A nanobody against a Flavihumibacter DAHP synthase ferredoxin-like domain-containing protein

Target sequence: MTDYFFYFYAGMETMKFIAVVENKQEIDRIAEALRNMGCTIERILKRTGVISGQSGSRSLRDLAIKGIRSVEPERNVKKL

Starting nanobody, numbered sequentially like the target: QVQLVESGGGLVQAGGSLRLSCAASGFTVSDHDMRWYRQAPGKEREWVAAIRSGDGATYYADSVKGRFTISRDNAKNTVYLQMNSLKPEDTAVYYCNVEVKTDEYNNKNYWGQGTQVTVSA

Predicted starting complex, target first:
Amino acid sequence: MTDYFFYFYAGMETMKFIAVVENKQEIDRIAEALRNMGCTIERILKRTGVISGQSGSRSLRDLAIKGIRSVEPERNVKKL
Amino acid sequence: QVQLVESGGGLVQAGGSLRLSCAASGFTVSDHDMRWYRQAPGKEREWVAAIRSGDGATYYADSVKGRFTISRDNAKNTVYLQMNSLKPEDTAVYYCNVEVKTDEYNNKNYWGQGTQVTVSA
Repeated sequence: MTDYFFYFYAGMETMKFIAVVENKQEIDRIAEALRNMGCTIERILKRTGVISGQSGSRSLRDLAIKGIRSVEPERNVKKL
Repeated sequence: QVQLVESGGGLVQAGGSLRLSCAASGFTVSDHDMRWYRQAPGKEREWVAAIRSGDGATYYADSVKGRFTISRDNAKNTVYLQMNSLKPEDTAVYYCNVEVKTDEYNNKNYWGQGTQVTVSA
């Protein structure tokens, strides 16, 4: 059960990221561009220009597209 | 509870057609953007197609434009992917996806179990 469930989810979500957009007025368009690259979006903070989600199989370098100021791994994963 | 169940995959010869279905429960498909993704062994997950909430505008990855059509049947709460002119490189597990806003800032992504499409030469 647990191993089967893990394999299923592991194929979909591989690396958490935090992206800061250059222009926060474009944040919805940038989030959609990331979805079209295969990312899943988990949080959109319009006031600060921050998008977070998971990259799937893509490297974080690939996510540094036009309109994104920076992409960082989300390293502070709490164990629970 | 939100659930997505894909079906309609199988083995088909190159040049053939398949129609995938994504039966949704726990939400109304026309209220959310719905997407198809695919992943072949050893390759990155790839977005394939999307249908917008409300007006139903459709969008496609360049690799499938003109061959694949996403649609929905609101009465059946089901999203479809019509795949024509299939090629061996279309071989993959196909996943249906919905992103549901859980509060002002947060979204949750739901996926089905996937349906295998295998295109033989």

All structures and binding effects here are computed predictions, not laboratory measurements.

1. The first candidate makes Asn107Phe and Asn109His in the binder's CDR3. Asn107 lies against target Glu42, sharing a backbone hydrogen bond with it; Asn109 rests on target Thr40 and bonds to the Ile41 backbone. Provided both edits are present, the predicted hold tightens greatly, making this the running best. Both positions keep their contacts, and Phe107 adds target Ile41 and Ile44, while binder Arg52 replaces binder Arg35 as the salt-bridge partner of target Glu32. Covering those isoleucines probably helps, though neither edit is tested alone.

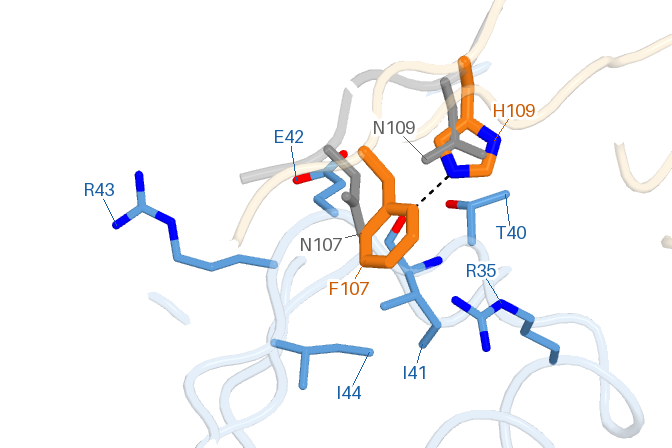
Asn107Phe and Asn109His beside target Thr40 to Ile44, with old side chains gray, new ones orange and target residues blue. Only one of the repeated predictions is pictured each time, with dashes for its possible hydrogen bonds; a bond that most other predictions lack is treated as absent in the text.

2. Next come Tyr105Phe and Phe107Trp. Tyr105 pairs its backbone with target Ile44 and leans on Leu45; Phe107 covers target Ile41, Glu42 and Ile44. Under these edits, predicted affinity moves sharply downward, and both are dropped. No reliable complex emerges. Tryptophan may be too bulky here, but the lost hydroxyl could also matter.

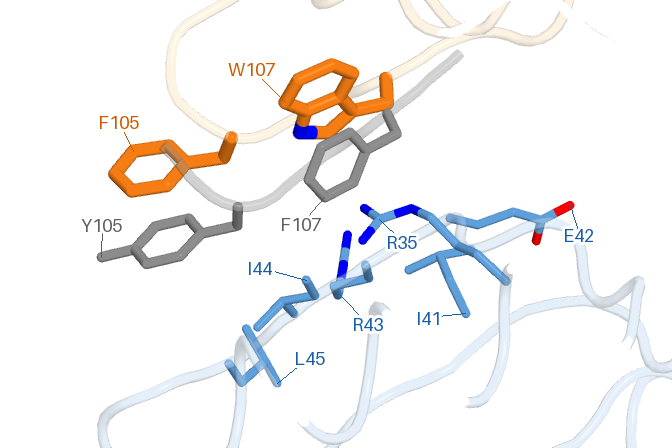
Tyr105Phe and Phe107Trp, overlaid on the earlier pose, near target Ile41 to Leu45.

3. Tyr105Glu replaces the ring lying on target Leu45 with an acid. Where this edit is made, predicted affinity climbs, giving a new running best. Glu105 keeps the Leu45 contact and the backbone bond to target Ile44. The ring is evidently dispensable, though the contacts do not explain the gain.

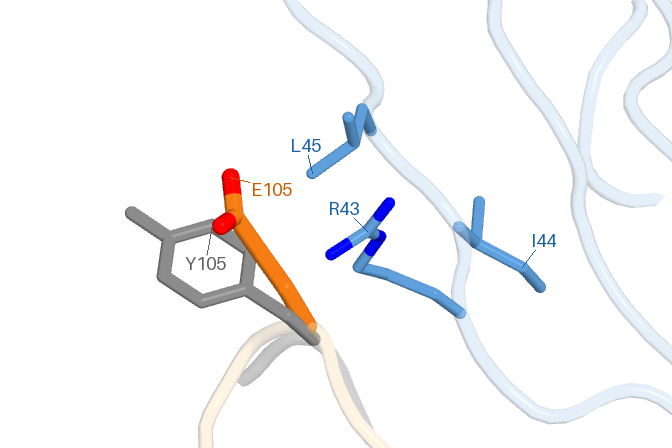
Tyr105Glu beside target Arg43, Ile44 and Leu45.

4. Asn106Asp alters a residue that only grazes target Glu42 and Arg43. Carrying it, the binder is predicted to bind far worse than the running best, which stays. The placement becomes uncertain. Despite the nearby arginine, a new acid may sit badly between target Glu42 and the binder's own Glu105.

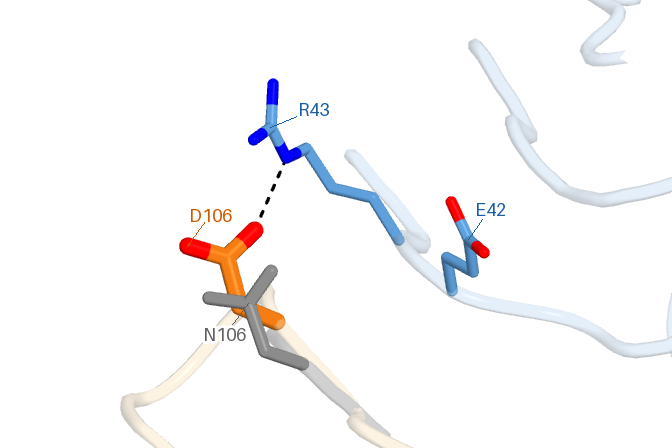
Asn106Asp beside target Glu42 and Arg43.

5. Phe107Leu swaps the ring over target Ile41, Glu42 and Ile44 for a branched hydrophobic side chain. Provided leucine is present, the modelled hold loosens greatly, so phenylalanine stays. Leu107 reaches the same residues, but binder Arg45 loses its hydrogen bond to target Met12, and binder Trp111 its packing there. A broad ring may seat the whole binder better.

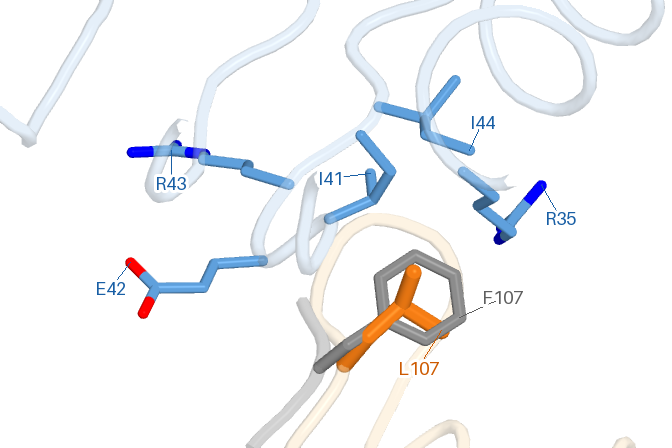
Phe107Leu beside target Arg35 and Ile41 to Ile44.

6. This candidate combines Asn97Lys and Asn106His. Asn97 has no lasting target contact, and Asn106 brushes target Glu42 and Arg43. Under this pair, computed affinity falls steeply, and neither edit is kept. His106 packs against and hydrogen-bonds to target Arg43, while Lys97 skims target Cys39 and Thr40. However, binder Arg45 loses its bond to target Met12, and binder Trp111 leaves both Met12 and Thr40. Those losses plausibly outweigh the local gains.

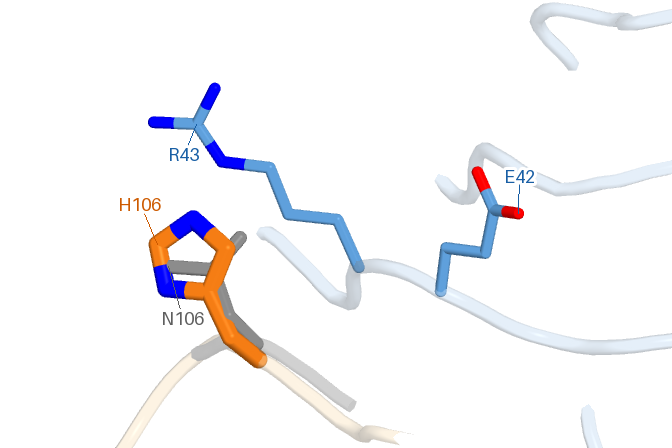
Asn106His beside target Glu42 and Arg43.

7. Asn106His now accompanies His109Trp. Asn106 lies at the edge of target Glu42 and Arg43; His109 sits on target Thr40 and bonds to the Ile41 backbone. Where both edits are made, predicted affinity drops a long way, and the running best stands. The binder finds no dependable position. Tryptophan might crowd the strand, but His106 is equally suspect.

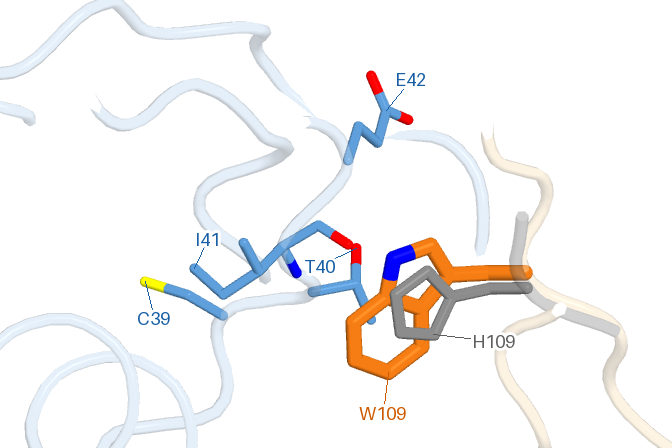
His109Trp, overlaid on the earlier pose, near target Cys39 to Glu42.

8. Asn106Gln lengthens the amide near target Glu42 and Arg43, while Phe107Leu removes the ring from the target's isoleucines. Carrying both, the binder is expected to bind far worse than the running best, and they are discarded. No trustworthy arrangement appears. Leucine is costly alone, so glutamine's share is unknown.

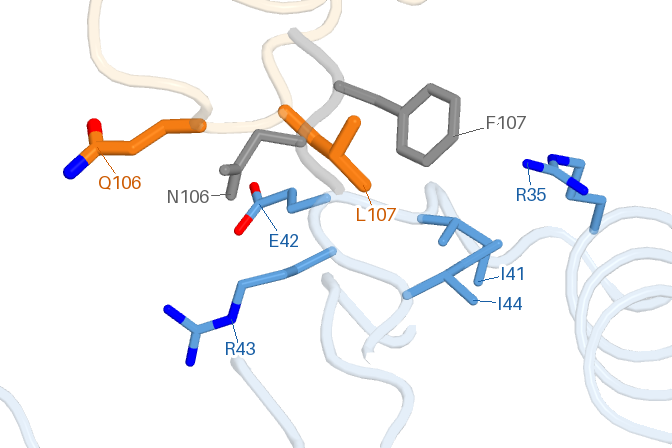
Asn106Gln and Phe107Leu, overlaid on the earlier pose, near target Ile41 to Ile44.

9. Arg35Gly removes a CDR1 charge close to the target's own Arg35, and Phe107Ser puts a small polar group where the ring covers target Ile41 and Ile44. Provided both are present, the predicted hold loosens severely, and neither survives. The complex is unresolved. Any relief from charge repulsion apparently cannot offset the lost side chains.

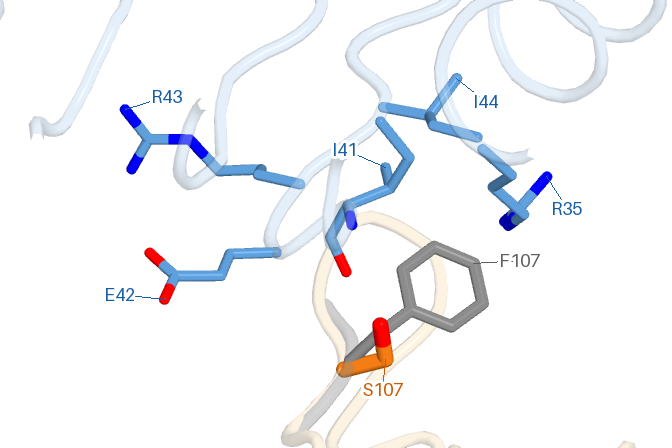
Phe107Ser, overlaid on the earlier pose, near target Arg35 and Ile41 to Ile44.

10. Val100Ile, Glu105Asp and Phe107Thr arrive together. Val100 has no stable target contact, Glu105 meets target Ile44 and Leu45, and Phe107 spans target Ile41, Glu42 and Ile44. Under these edits, modelled affinity moves far downward, leaving the running best unchanged. No convincing complex forms. Losing the ring is a plausible cause, though it is not isolated.

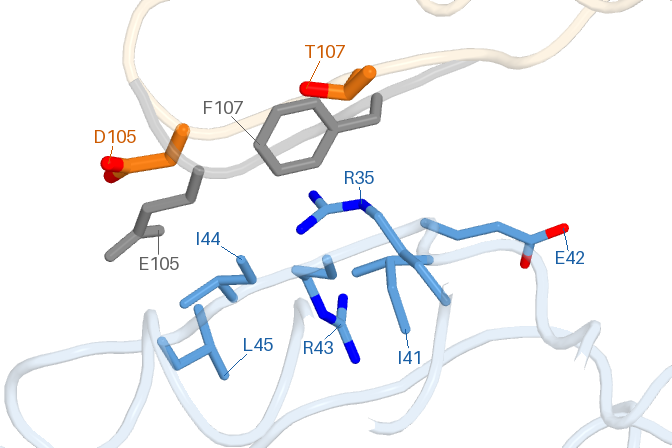
Glu105Asp and Phe107Thr, overlaid on the earlier pose, near target Ile41 to Leu45.

11. Asn106Pro changes the residue lightly touching target Glu42 and Arg43. Where proline is introduced, predicted affinity plunges, so asparagine remains. The binder's position is undetermined. Both neighbours of position 106 pair their backbones with the target strand, and proline's rigid ring could distort that stretch.

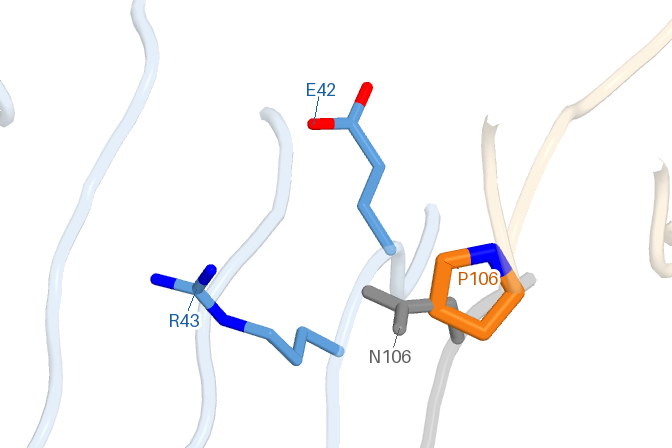
Asn106Pro, overlaid on the earlier pose, near target Glu42 and Arg43.

12. Arg35Glu reverses the binder's charge near target Arg35. Carrying it, the binder is predicted to bind far worse than the running best, and the edit is dropped. No credible placement results. Glutamate might attract that arginine, but target Glu32 and binder Asp33 are nearby, so acids may become crowded.

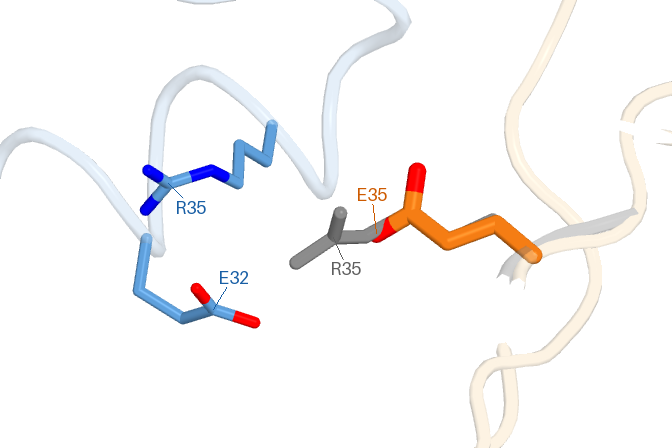
Arg35Glu, overlaid on the earlier pose, near target Glu32 and Arg35.

13. Arg52Lys, in CDR2, comes with Glu105Ala. Arg52 forms a salt bridge with target Glu32; Glu105 touches target Leu45 and pairs its backbone with Ile44. Provided both edits are present, the predicted hold tightens, and this becomes the running best. Lys52 preserves the bridge, Ala105 retains only the backbone bond, and the two chains' Arg35 residues now pack together. Position 105 seems to contribute mainly its backbone, but the source of the gain is unclear.

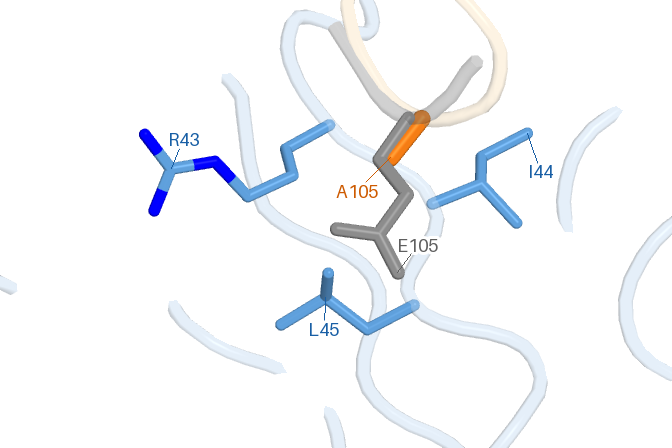
Glu105Ala beside target Arg43, Ile44 and Leu45.

14. Phe107Ser alone removes the ring covering target Ile41, Glu42 and Ile44. Under this edit, computed affinity falls drastically, and Phe107 is retained. The complex no longer takes a reliable shape. Serine could still make the backbone bond, so the missing hydrophobic surface is the likely cause.

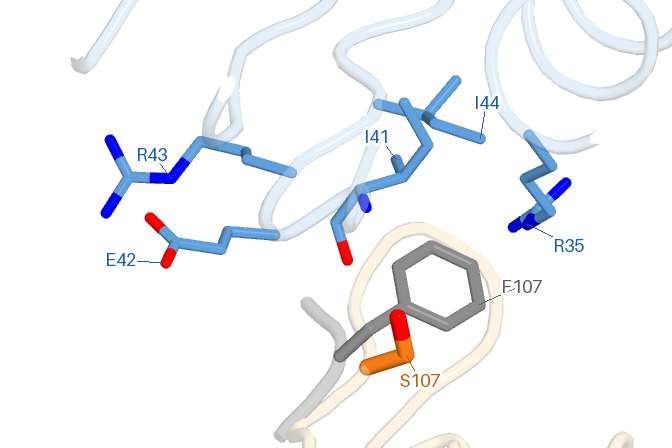
Phe107Ser, overlaid on the earlier pose, near target Arg35 and Ile41 to Ile44.

15. Lys52Arg restores arginine at the position bridging to target Glu32. Where this edit is made, predicted affinity drops heavily, so Lys52 stays for the next candidate. No firm placement is found. The contacts offer no explanation, since arginine makes that bridge in earlier designs; its effect appears to depend on other positions.

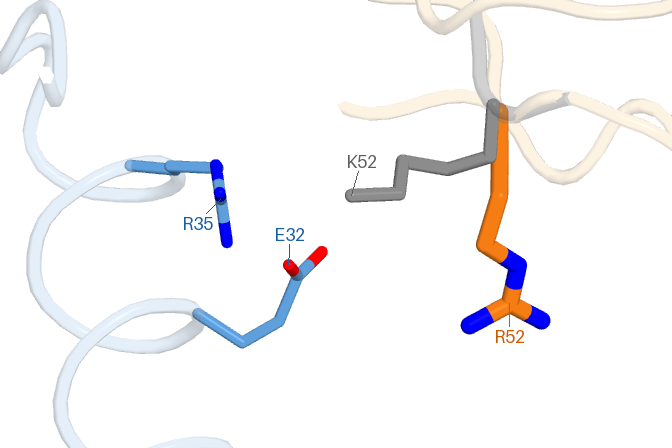
Lys52Arg, overlaid on the earlier pose, near target Glu32 and Arg35.

16. This candidate makes Asp33Arg, Arg35Asn and Lys52Arg. Asp33 sits near the like-charged target Glu32, binder Arg35 presses against target Arg35, and Lys52 bridges to Glu32. Carrying all three, the binder is predicted to bind better than the running best and replaces it. Arg33 takes over the salt bridge, packs along target Arg35, and hydrogen-bonds to that residue's backbone and to target Asn36. Asn35 has no persistent contact, and Arg52 only brushes Glu32. Removing two repulsions while engaging the target helix probably explains the gain, although the edits share the credit.

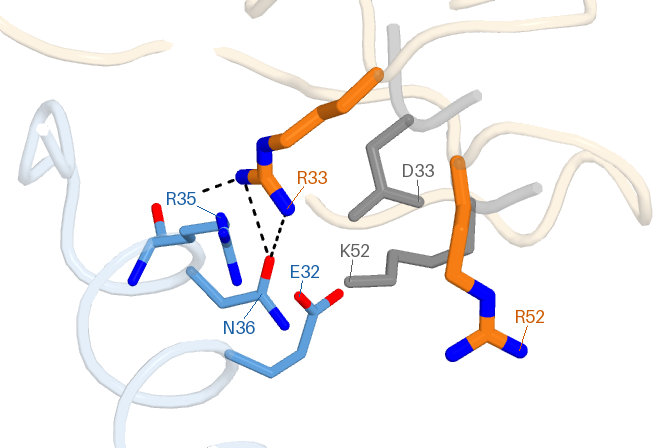
Asp33Arg and Lys52Arg beside target Glu32, Arg35 and Asn36.

17. Phe107Ala trims the side chain on target Ile41, Glu42 and Ile44, while Lys108Ser changes a residue with no regular target contact. Provided both are present, the modelled hold loosens, and neither is adopted. Ala107 keeps the backbone bond to Glu42 but loses its packing, and Ser108 stays out of contact. The uncovered isoleucines likely account for the decline.

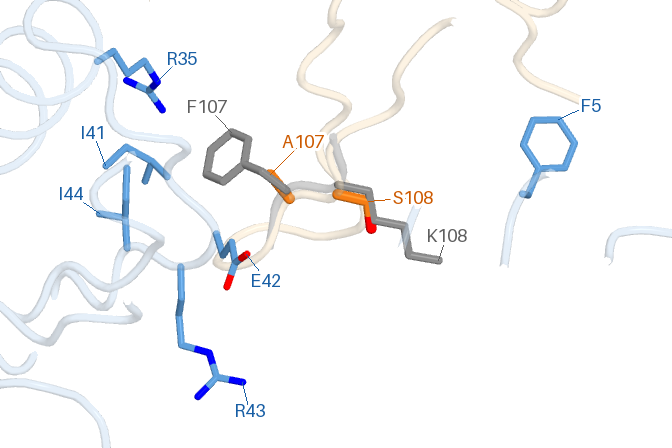
Phe107Ala and Lys108Ser near target Arg35 and Ile41 to Ile44.

18. Arg33Asp, Phe107Asn and His109Asn restore starting residues. Arg33 grips target Glu32, Arg35 and Asn36, while Phe107 and His109 line the target strand from Thr40 to Ile44. Under these edits, predicted affinity moves far downward, and the running best stands. No dependable complex remains, probably because helix and strand contacts weaken together.

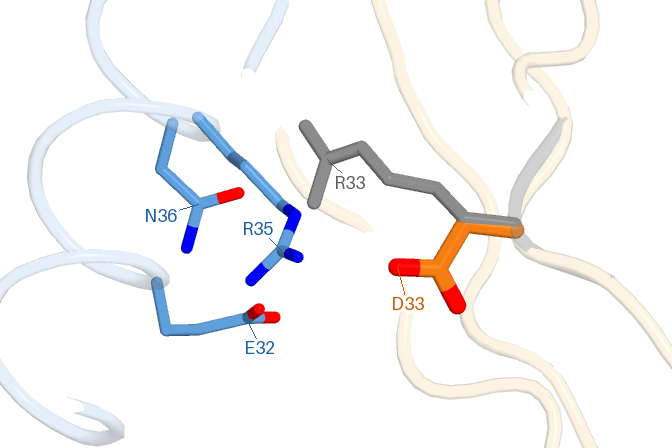
Arg33Asp, overlaid on the earlier pose, near target Glu32, Arg35 and Asn36.

19. Arg52Asn and Tyr59Ile both change CDR2. Arg52 grazes target Glu32, and Tyr59 rests on target Asn36. Where both are made, predicted affinity is roughly preserved, and the running best is kept. Asn52 hydrogen-bonds to Glu32, and Ile59 still meets Asn36. With Arg33 supplying the salt bridge, these positions appear to have some freedom.

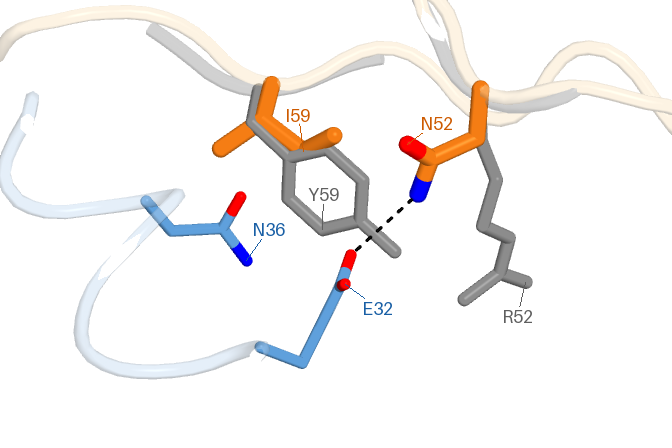
Arg52Asn and Tyr59Ile beside target Glu32 and Asn36.

The best design overall is candidate 16, predicted to bind far better than the start. It carries Asp33Arg, Arg35Asn, Tyr105Ala, Asn107Phe and Asn109His.

Final sequence: QVQLVESGGGLVQAGGSLRLSCAASGFTVSDHRMNWYRQAPGKEREWVAAIRSGDGATYYADSVKGRFTISRDNAKNTVYLQMNSLKPEDTAVYYCNVEVKTDEANFKHYWGQGTQVTVSA

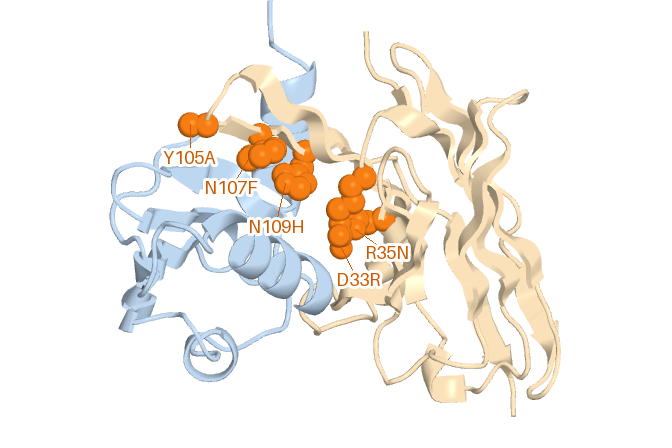
The final complex, with the target pale blue, the binder pale orange and side chains that differ from the start as orange spheres.

The predictions favor a CDR3 running along the target strand, with backbone bonds from binder position 105 to Ile44 and from 107 to Glu42. Position 107 wants phenylalanine over the target's isoleucines, while alanine suffices at 105. Binder Asn106 bonds to target Arg43, and binder His109 fits against target Thr40 and Ile41.

On the target helix, they favor binder Arg33 facing Glu32, paired with a neutral Asn35, and binder Glu99 opposite target Arg35. Framework Arg45, Tyr95 and Trp111 should stay against target Met12, with framework Trp47 on target Asn36 and Gly38.

They disfavor leucine or small residues at binder position 107, aspartate or proline at 106, and glutamate at 35. Tryptophan at 107 or 109 also fares poorly, though only tested alongside other edits.